# Designing a minibinder against a Mucilaginibacter beta-lactamase hydrolase-like protein

The target was a beta-lactamase hydrolase-like protein from Mucilaginibacter.

Target sequence: MLACSGQPSEGQLSLIAAEGYRVIINLGLADGKYALADEAASVKQSGMNYHHIPVQFDDPHINELTAFFEIMNLHKSDKTLVHCAANYRASAFTGLYLFSTGQLNEDEMLSFIQDVWQPDTIWDQFIEESMEFIKRT

Starting binder sequence: DLKKIFKEFFEKLKKVEKITEYFKLMNKFRRKVREYVKELGEEKILELFKEEAEAEDKKVLEKRERFANYPFLVDKE

Predicted structure:
Amino acid sequence: MLACSGQPSEGQLSLIAAEGYRVIINLGLADGKYALADEAASVKQSGMNYHHIPVQFDDPHINELTAFFEIMNLHKSDKTLVHCAANYRASAFTGLYLFSTGQLNEDEMLSFIQDVWQPDTIWDQFIEESMEFIKRT
Amino acid sequence: DLKKIFKEFFEKLKKVEKITEYFKLMNKFRRKVREYVKELGEEKILELFKEEAEAEDKKVLEKRERFANYPFLVDKE
């Protein structure tokens, strides 16, 4: 089971764990406006595994996506929450992952992301390049 | 029509049972208020949201307390 969101609060992490989630992947910046003081510690305190892949909103990279895929594949039998500040980065990376595994086709992946936000020019280009990367590999 | 957006959010919030359902509701809410946040600023929108929430019934208050209701009204990541 896979979910994505904006930044959880400290209290929301314990609710996420209570729903059976075992893994948190944070794509936001550690010094972002909504970042927790020590999210790794907070996630561990809730009994979950924590991974942090900081993605600059104005400059996403394929190597960040492949690192994300590796973590997702490591935990594919675990309920995982992927988040950033406002769910923009998280929904894009999650949609691309579901496309890469064949769970979503291209149109379904685009709809998944567009239910959250309308990507800007940078992210439209990144999503297209990422799809081409996924198709090649 | 900001007050309508707030009222729709509160009506849907009454039906939320899981934190992941709350996250989906928050995402839709943020999308609907984005242009107002750009125009009026996050602080003003939060002020208006809190004012409207205080007029809501007990069930809304219980859901807000349960889910640690922190609407992050970001206009960008």
């Amino acid at each position: 089971m896979l979910a994505c969101s904006g930044q959880p609060s400290e209290g929301q992490l314990s609710l996420i764990a209570a729903e059976g989630y075992r893994v948190i992947i944070n794509l936001g910046l550690a010094d972002g406006k909504y970042a927790l003081a020590d999210e790794a510690a907070s996630v561990k305190q809730s009994g979950m595994n924590y991974h942090h892949i900081p993605v600059q909103f104005d400059d996403p990279h394929i190597n960040e996506l492949t690192a994300f895929f590796e973590i997702m594949n490591l935990h594919k039998s675990d309920k995982t929450l992927v988040h950033c500040a406002a769910n923009y980065r998280a929904s894009a990376f999650t949609g691309l992952y579901l496309f890469s595994t064949g769970q979503l086709n291209e149109d379904e992946m685009l709809s998944f992301i567009q239910d959250v936000w309308q990507p800007d020019t940078i992210w439209d280009q990144f999503i297209e390049e990422s799809m081409e990367f996924i198709k090649r590999t | 029509d900001l007050k309508k957006i707030f009222k729709e959010f509160f009506e849907k919030l009454k039906k939320v049972e899981k934190i992941t359902e709350y996250f989906k509701l928050m995402n839709k809410f943020r999308r609907k208020v984005r242009e107002y946040v750009k125009e009026l600023g996050e602080e003003k929108i939060l002020e208006l949201f809190k004012e409207e929430a205080e007029a809501e019934d007990k069930k809304v208050l219980e859901k807000r307390e349960r889910f640690a209701n922190y609407p992050f009204l970001v206009d960008k990541e």

All structures and changes in binding described here were computed, not measured.

## Helix 2 and the target's N-terminal region

Round 1 made two changes to the binder, F23L+E42Q. F23, on helix 2, lay against target S5, Q12, I16 and L81, while E42, on helix 3, formed a salt bridge with target K33 and a hydrogen bond with Y34. The outcome was a predicted loss of binding, so the starting design remained the baseline. L23 reached only target S5, and Q42 merely grazed Y34. Lost packing, lost charge pairing or both could have been responsible.

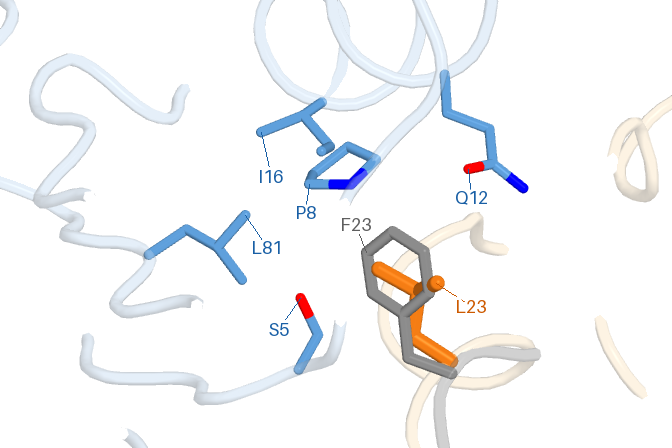
F23L beside target S5, P8, Q12, I16 and L81, with the old side chain gray, the new one orange and the target's residues blue. In every panel, a dashed line is a polar contact in that particular model; the text goes by what most predictions agree on, which may be fewer bonds.

Round 2 tried I19V. Binder I19, on helix 2, rested on target helix residues Q12, L15, I16 and E19, its backbone hydrogen-bonded to E19. In the prediction, the change appeared neutral and was not kept. Valine held the same partners, although binder E77 stopped packing against target R89. A similar branched side chain, one carbon smaller, apparently served as well.

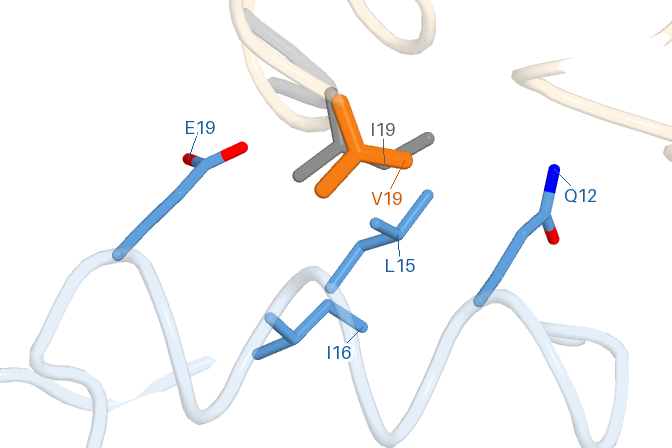
I19V with target Q12, L15, I16 and E19.

Round 3, I19A, cut the same isoleucine back to a methyl group. Predicted engagement of the target fell far below the baseline. The binder could not be placed reliably, leaving no new contacts to interpret. Alanine was probably too small to cover the helix surface that isoleucine and valine both reached.

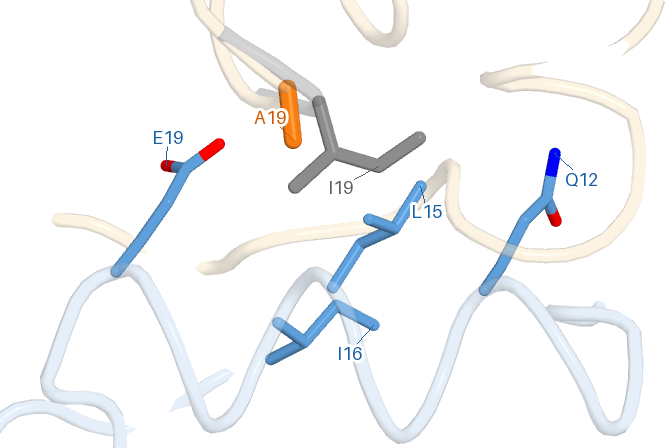
I19A laid onto the earlier design's pose, with target Q12, L15, I16 and E19.

## The binder's C-terminal loop and the target helix

Round 4 introduced A68G in the loop after helix 4, where binder A68 only brushed target S9 and Q12. The verdict was improved predicted binding, and G68 entered the baseline. Glycine still skimmed Q12, while binder E42 lost its hydrogen bond to target Y34 and E77 its packing against target R89. These contacts did not explain the gain; glycine may have allowed a more comfortable backbone turn.

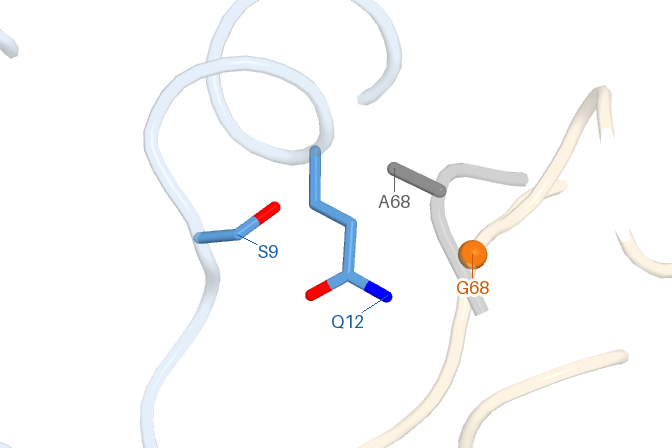
A68G near target S9 and Q12.

Round 5, D75E, lengthened a binder loop residue that touched target A86 and Y88. The outcome was no real change in computed binding, and D75 stayed. Glutamate retained only Y88, and binder R31 lost its hydrogen bond to the backbone of target Q114. The exact reach of this acid seemed to matter little.

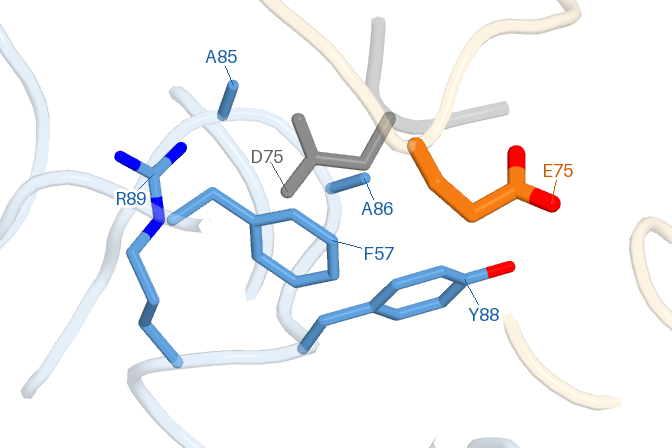
D75E with target F57, A85, A86, Y88 and R89.

Round 6 made P71E, replacing a binder loop proline that leaned on target Y34. This appeared neutral for predicted binding and was set aside. E71 hardly reached Y34. Binder K76 gained contact with target Y88, and binder E77 traded its salt bridge with target R89 for a backbone hydrogen bond, so the loop may have compensated by rearranging.

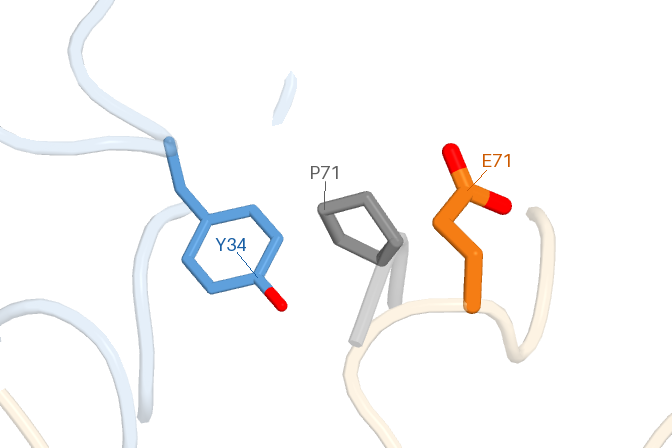
P71E beside target Y34.

Round 7, I19F, put an aromatic ring where the binder's isoleucine met target Q12, L15, I16 and E19. Modelled engagement was sharply reduced relative to the baseline, and no dependable binding pose emerged. Taken with valine and alanine, this suggested a narrow size window, with phenylalanine too bulky or awkwardly shaped for the site.

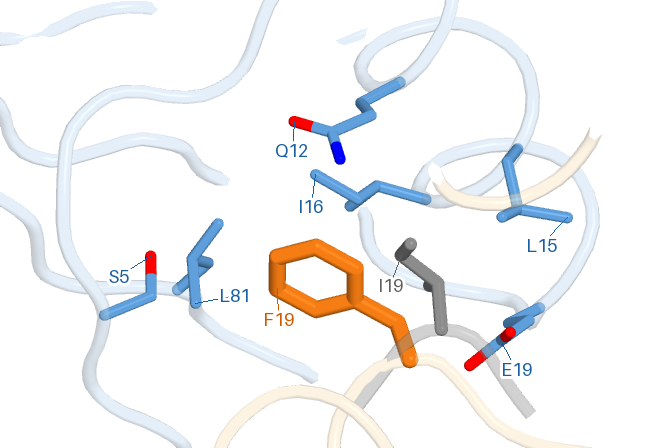
I19F among target S5, Q12, L15, I16, E19 and L81.

Round 8 combined Y70R+L73N at binder loop positions that had no persistent contact with the target. The verdict was stronger predicted binding, and both changes were carried forward. R70 lightly touched target Y34, while N73 settled against Y34 and A86 and hydrogen-bonded to the A85 backbone. Binder R30 also gained packing with target Y88, and binder E42 regained its bonds to target K33 and Y34. Polar residues may have seated the loop better, but neither change could be credited alone.

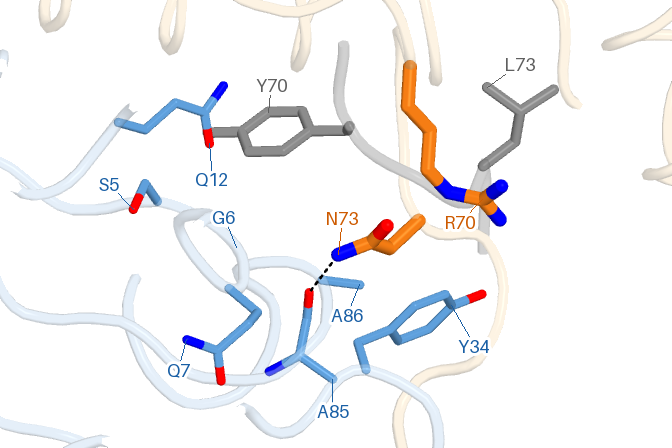
Y70R+L73N with target residues including Q7, Q12, Y34, A85 and A86.

Round 9 tested G68V, at the binder glycine that just skimmed target Q12. The outcome was a loss of predicted binding, so glycine stayed. Valine found no stable partner. Binder R34 and R70 gained target contacts, while R30, N73 and D75 lost some. With glycine outperforming both alanine and valine, backbone freedom seemed a likelier requirement here than packing.

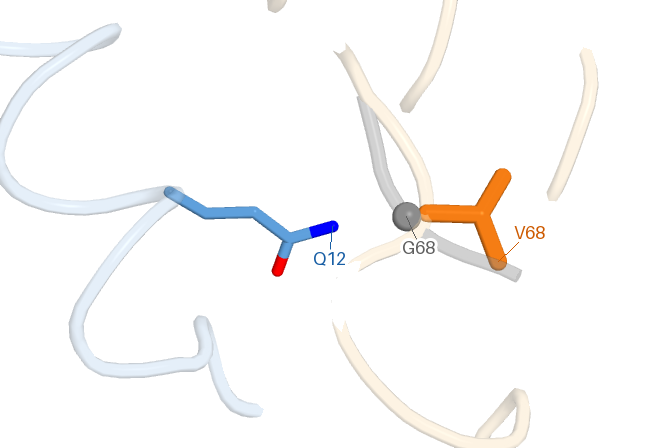
G68V near target Q12.

## Polar contacts around target Q114, R89 and A85

Round 10 made R31K on helix 2, where the binder's arginine hydrogen-bonded to the backbone of target Q114. The calculation showed essentially the same binding, and arginine was retained. Lysine made the same bond, suggesting that either long, positively charged donor could serve.

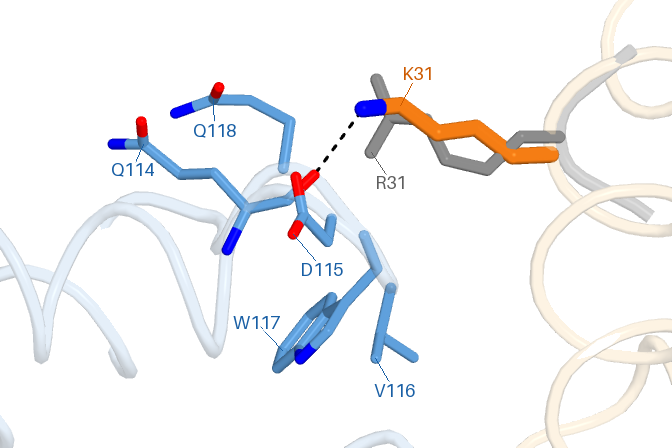
R31K with target Q114, D115, V116, W117 and Q118.

Round 11, E77A, shortened the binder's terminal residue. E77 lay against target L29 and F57, shared a backbone hydrogen bond with K33 and formed a salt bridge with R89. Predicted engagement was comparable to the baseline, which kept E77. Alanine made only glancing contact with target L29, G32, K33, A85 and R89. Chain ends are often mobile, so the glutamate's interactions may have been worth less than they looked.

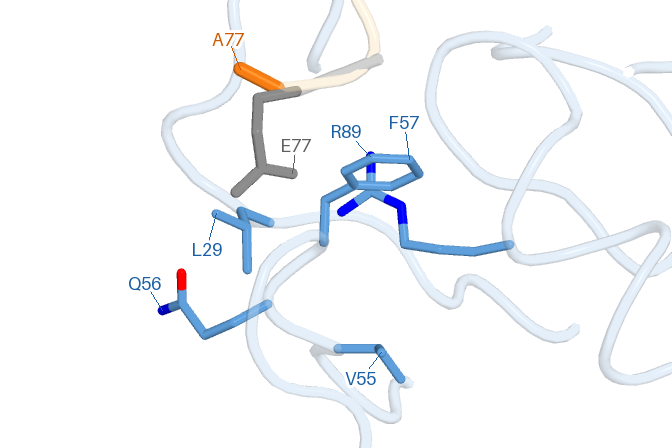
E77A with target L29, V55, Q56, F57 and R89.

Round 12 tried N73F, replacing the binder asparagine that touched target Y34 and A86 and bonded to the A85 backbone. The verdict was about the same predicted binding, and N73 stayed. F73 had no lasting target contact, and binder T20 and R30 lost interactions. However, binder R34 gained a hydrogen bond to target Y88, and E77 gained packing against target R89. Those gains may have offset the losses; either way, asparagine looked dispensable.

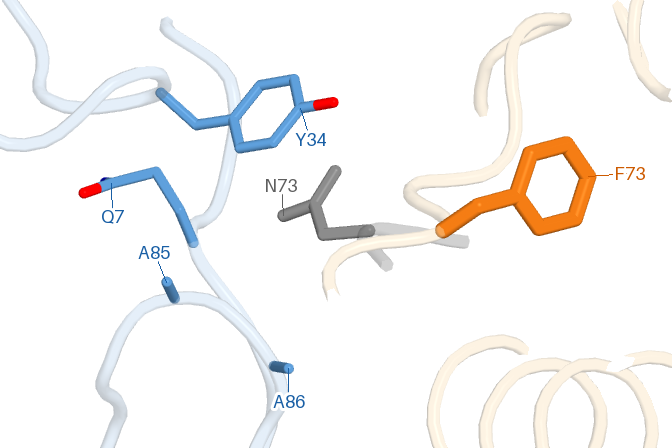
N73F with target Q7, Y34, A85 and A86.

## The hydrophobic patch at target I16 and L81

Round 13 applied F23L alone, removing the binder ring that lay against target S5, Q12, I16 and L81. The outcome was weaker predicted binding. Leucine again reached only S5, while binder T20 lost its backbone bond to target E19 and R30 its packing with target Y88. The ring was probably needed to span this patch, and its removal could account for at least part of the loss in round 1.

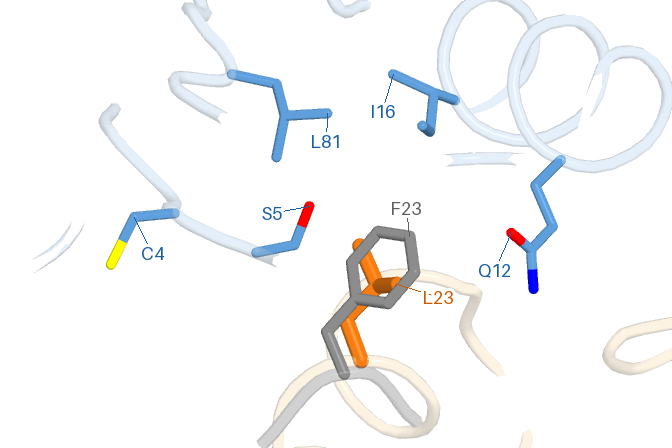
F23L with target C4, S5, Q12, I16 and L81.

## The binder's tail beside target R89 and Y34

Round 14 reversed a charge with K76E. Binder K76 rested against target F57 and Y88, its backbone hydrogen-bonded to R89. The change appeared to boost predicted binding and joined the baseline. E76 only grazed target A85 and R89, so direct contacts did not explain the gain. An acid may simply have been more favorable than a lysine near the positive charge of R89.

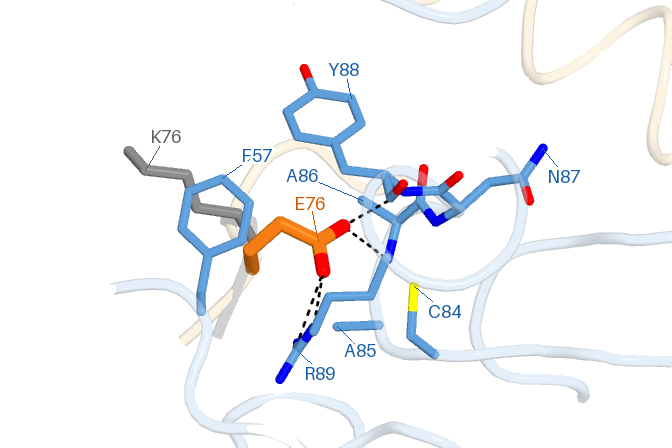
K76E with target residues including F57, A85, Y88 and R89.

Round 15 paired L13F+E77P. Binder L13, on helix 1, had no sustained target contact, whereas E77 touched target L29, F57 and R89 and formed a salt bridge with R89. Computed engagement dropped far below the baseline. F13 still made no regular contact. P77 lay against target F57 and Y88, with backbone bonds to A86 and R89 but no salt bridge, and binder R30 and R31 lost packing with target Y88 and D115, respectively. Since alanine had been tolerated at 77, lost charge alone seemed an unlikely cause. Proline may have redirected the tail, or F13 disturbed the binder's fold.

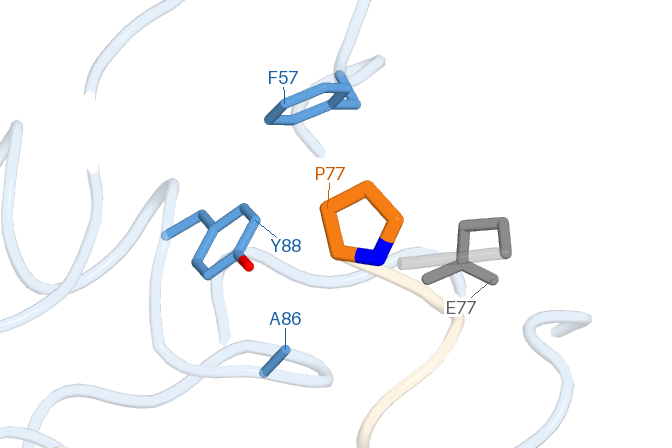
E77P with target F57, A86 and Y88, the old binder laid onto the new pose.

Round 16, R70N, replaced the binder arginine that by then packed against target Y34. The verdict was greatly reduced predicted binding. N70 held no consistent contact, and binder R30 and R31 again lost packing with target Y88 and D115, although E76 gained contact with target A85. Arginine's reach and charge together may have helped position the loop, a combination that neither asparagine nor the original tyrosine offered.

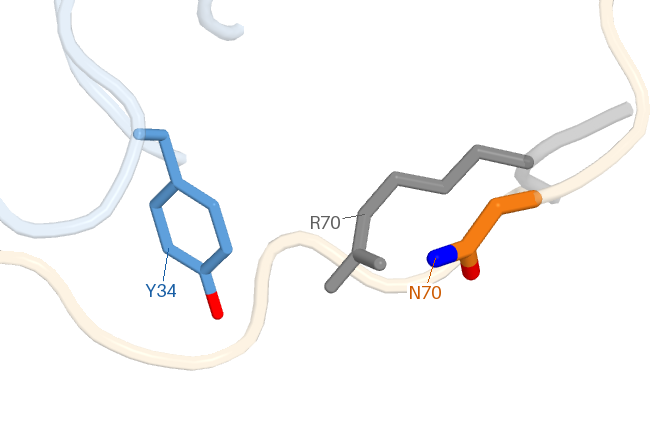
R70N beside target Y34.

## The middle of helix 2 and target N87

Round 17 made N27S, shortening a binder side chain that hydrogen-bonded to target N87. The outcome was a loss of modelled binding. Serine kept that bond, but binder R30 lost its bond to the target A86 backbone, and R31 lost both its hydrogen bond and its packing with target D115. The shorter residue may have reached N87 only by shifting the helix at its neighbors' expense.

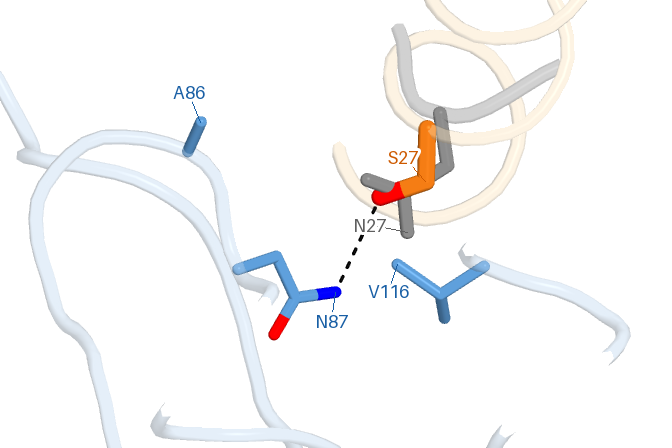
N27S with target A86, N87 and V116.

Round 18 tried N27P at the same partner of target N87. In the prediction, this appeared to compromise binding severely, and the binder had no trustworthy placement. Proline cannot donate a hydrogen bond from either backbone or side chain, so it probably distorted helix 2 as well as giving up the link to N87.

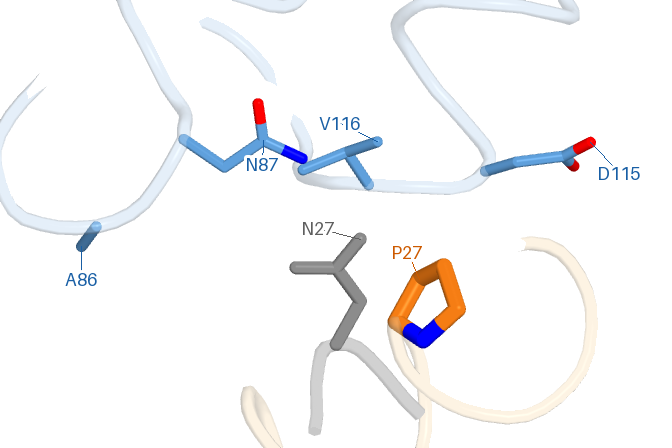
N27P laid onto the earlier design's pose, with target A86, N87, D115 and V116.

## The whole interface

The best design was the baseline set in round 14, carrying A68G+Y70R+L73N+K76E. Its predicted binding was far better than that of the start, and its interface was modelled with confidence.

Final binder sequence: DLKKIFKEFFEKLKKVEKITEYFKLMNKFRRKVREYVKELGEEKILELFKEEAEAEDKKVLEKRERFGNRPFNVDEE

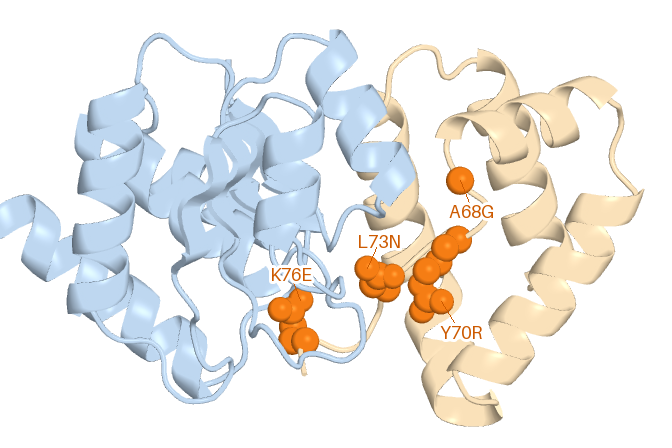
The final complex, with the target pale blue, the binder pale orange and the side chains that differ from the start as orange spheres.

The predictions favored a binder anchored by helix 2. Position 19 called for a medium, branched hydrophobic residue, isoleucine or valine, against target Q12, L15, I16 and E19. Position 23 preferred phenylalanine, which reached target I16 and L81. Asparagine suited position 27, bonding to target N87 while binder R30 and R31 engaged the target backbone at A86 and Q114 to V116. Lysine also served at 31.

All the retained changes lay in the binder's C-terminal loop, where the predictions favored glycine at 68, arginine at 70 against target Y34, and glutamate over lysine at 76 near target R89. Positions 71, 73, 75 and 77 each tolerated a substitution despite their visible contacts.

The predictions argued against alanine or phenylalanine at 19, leucine at 23, serine or proline at 27, valine at 68 and asparagine at 70. E42Q, L13F and E77P also deserved caution, although each appeared only in a pair and none could be blamed individually.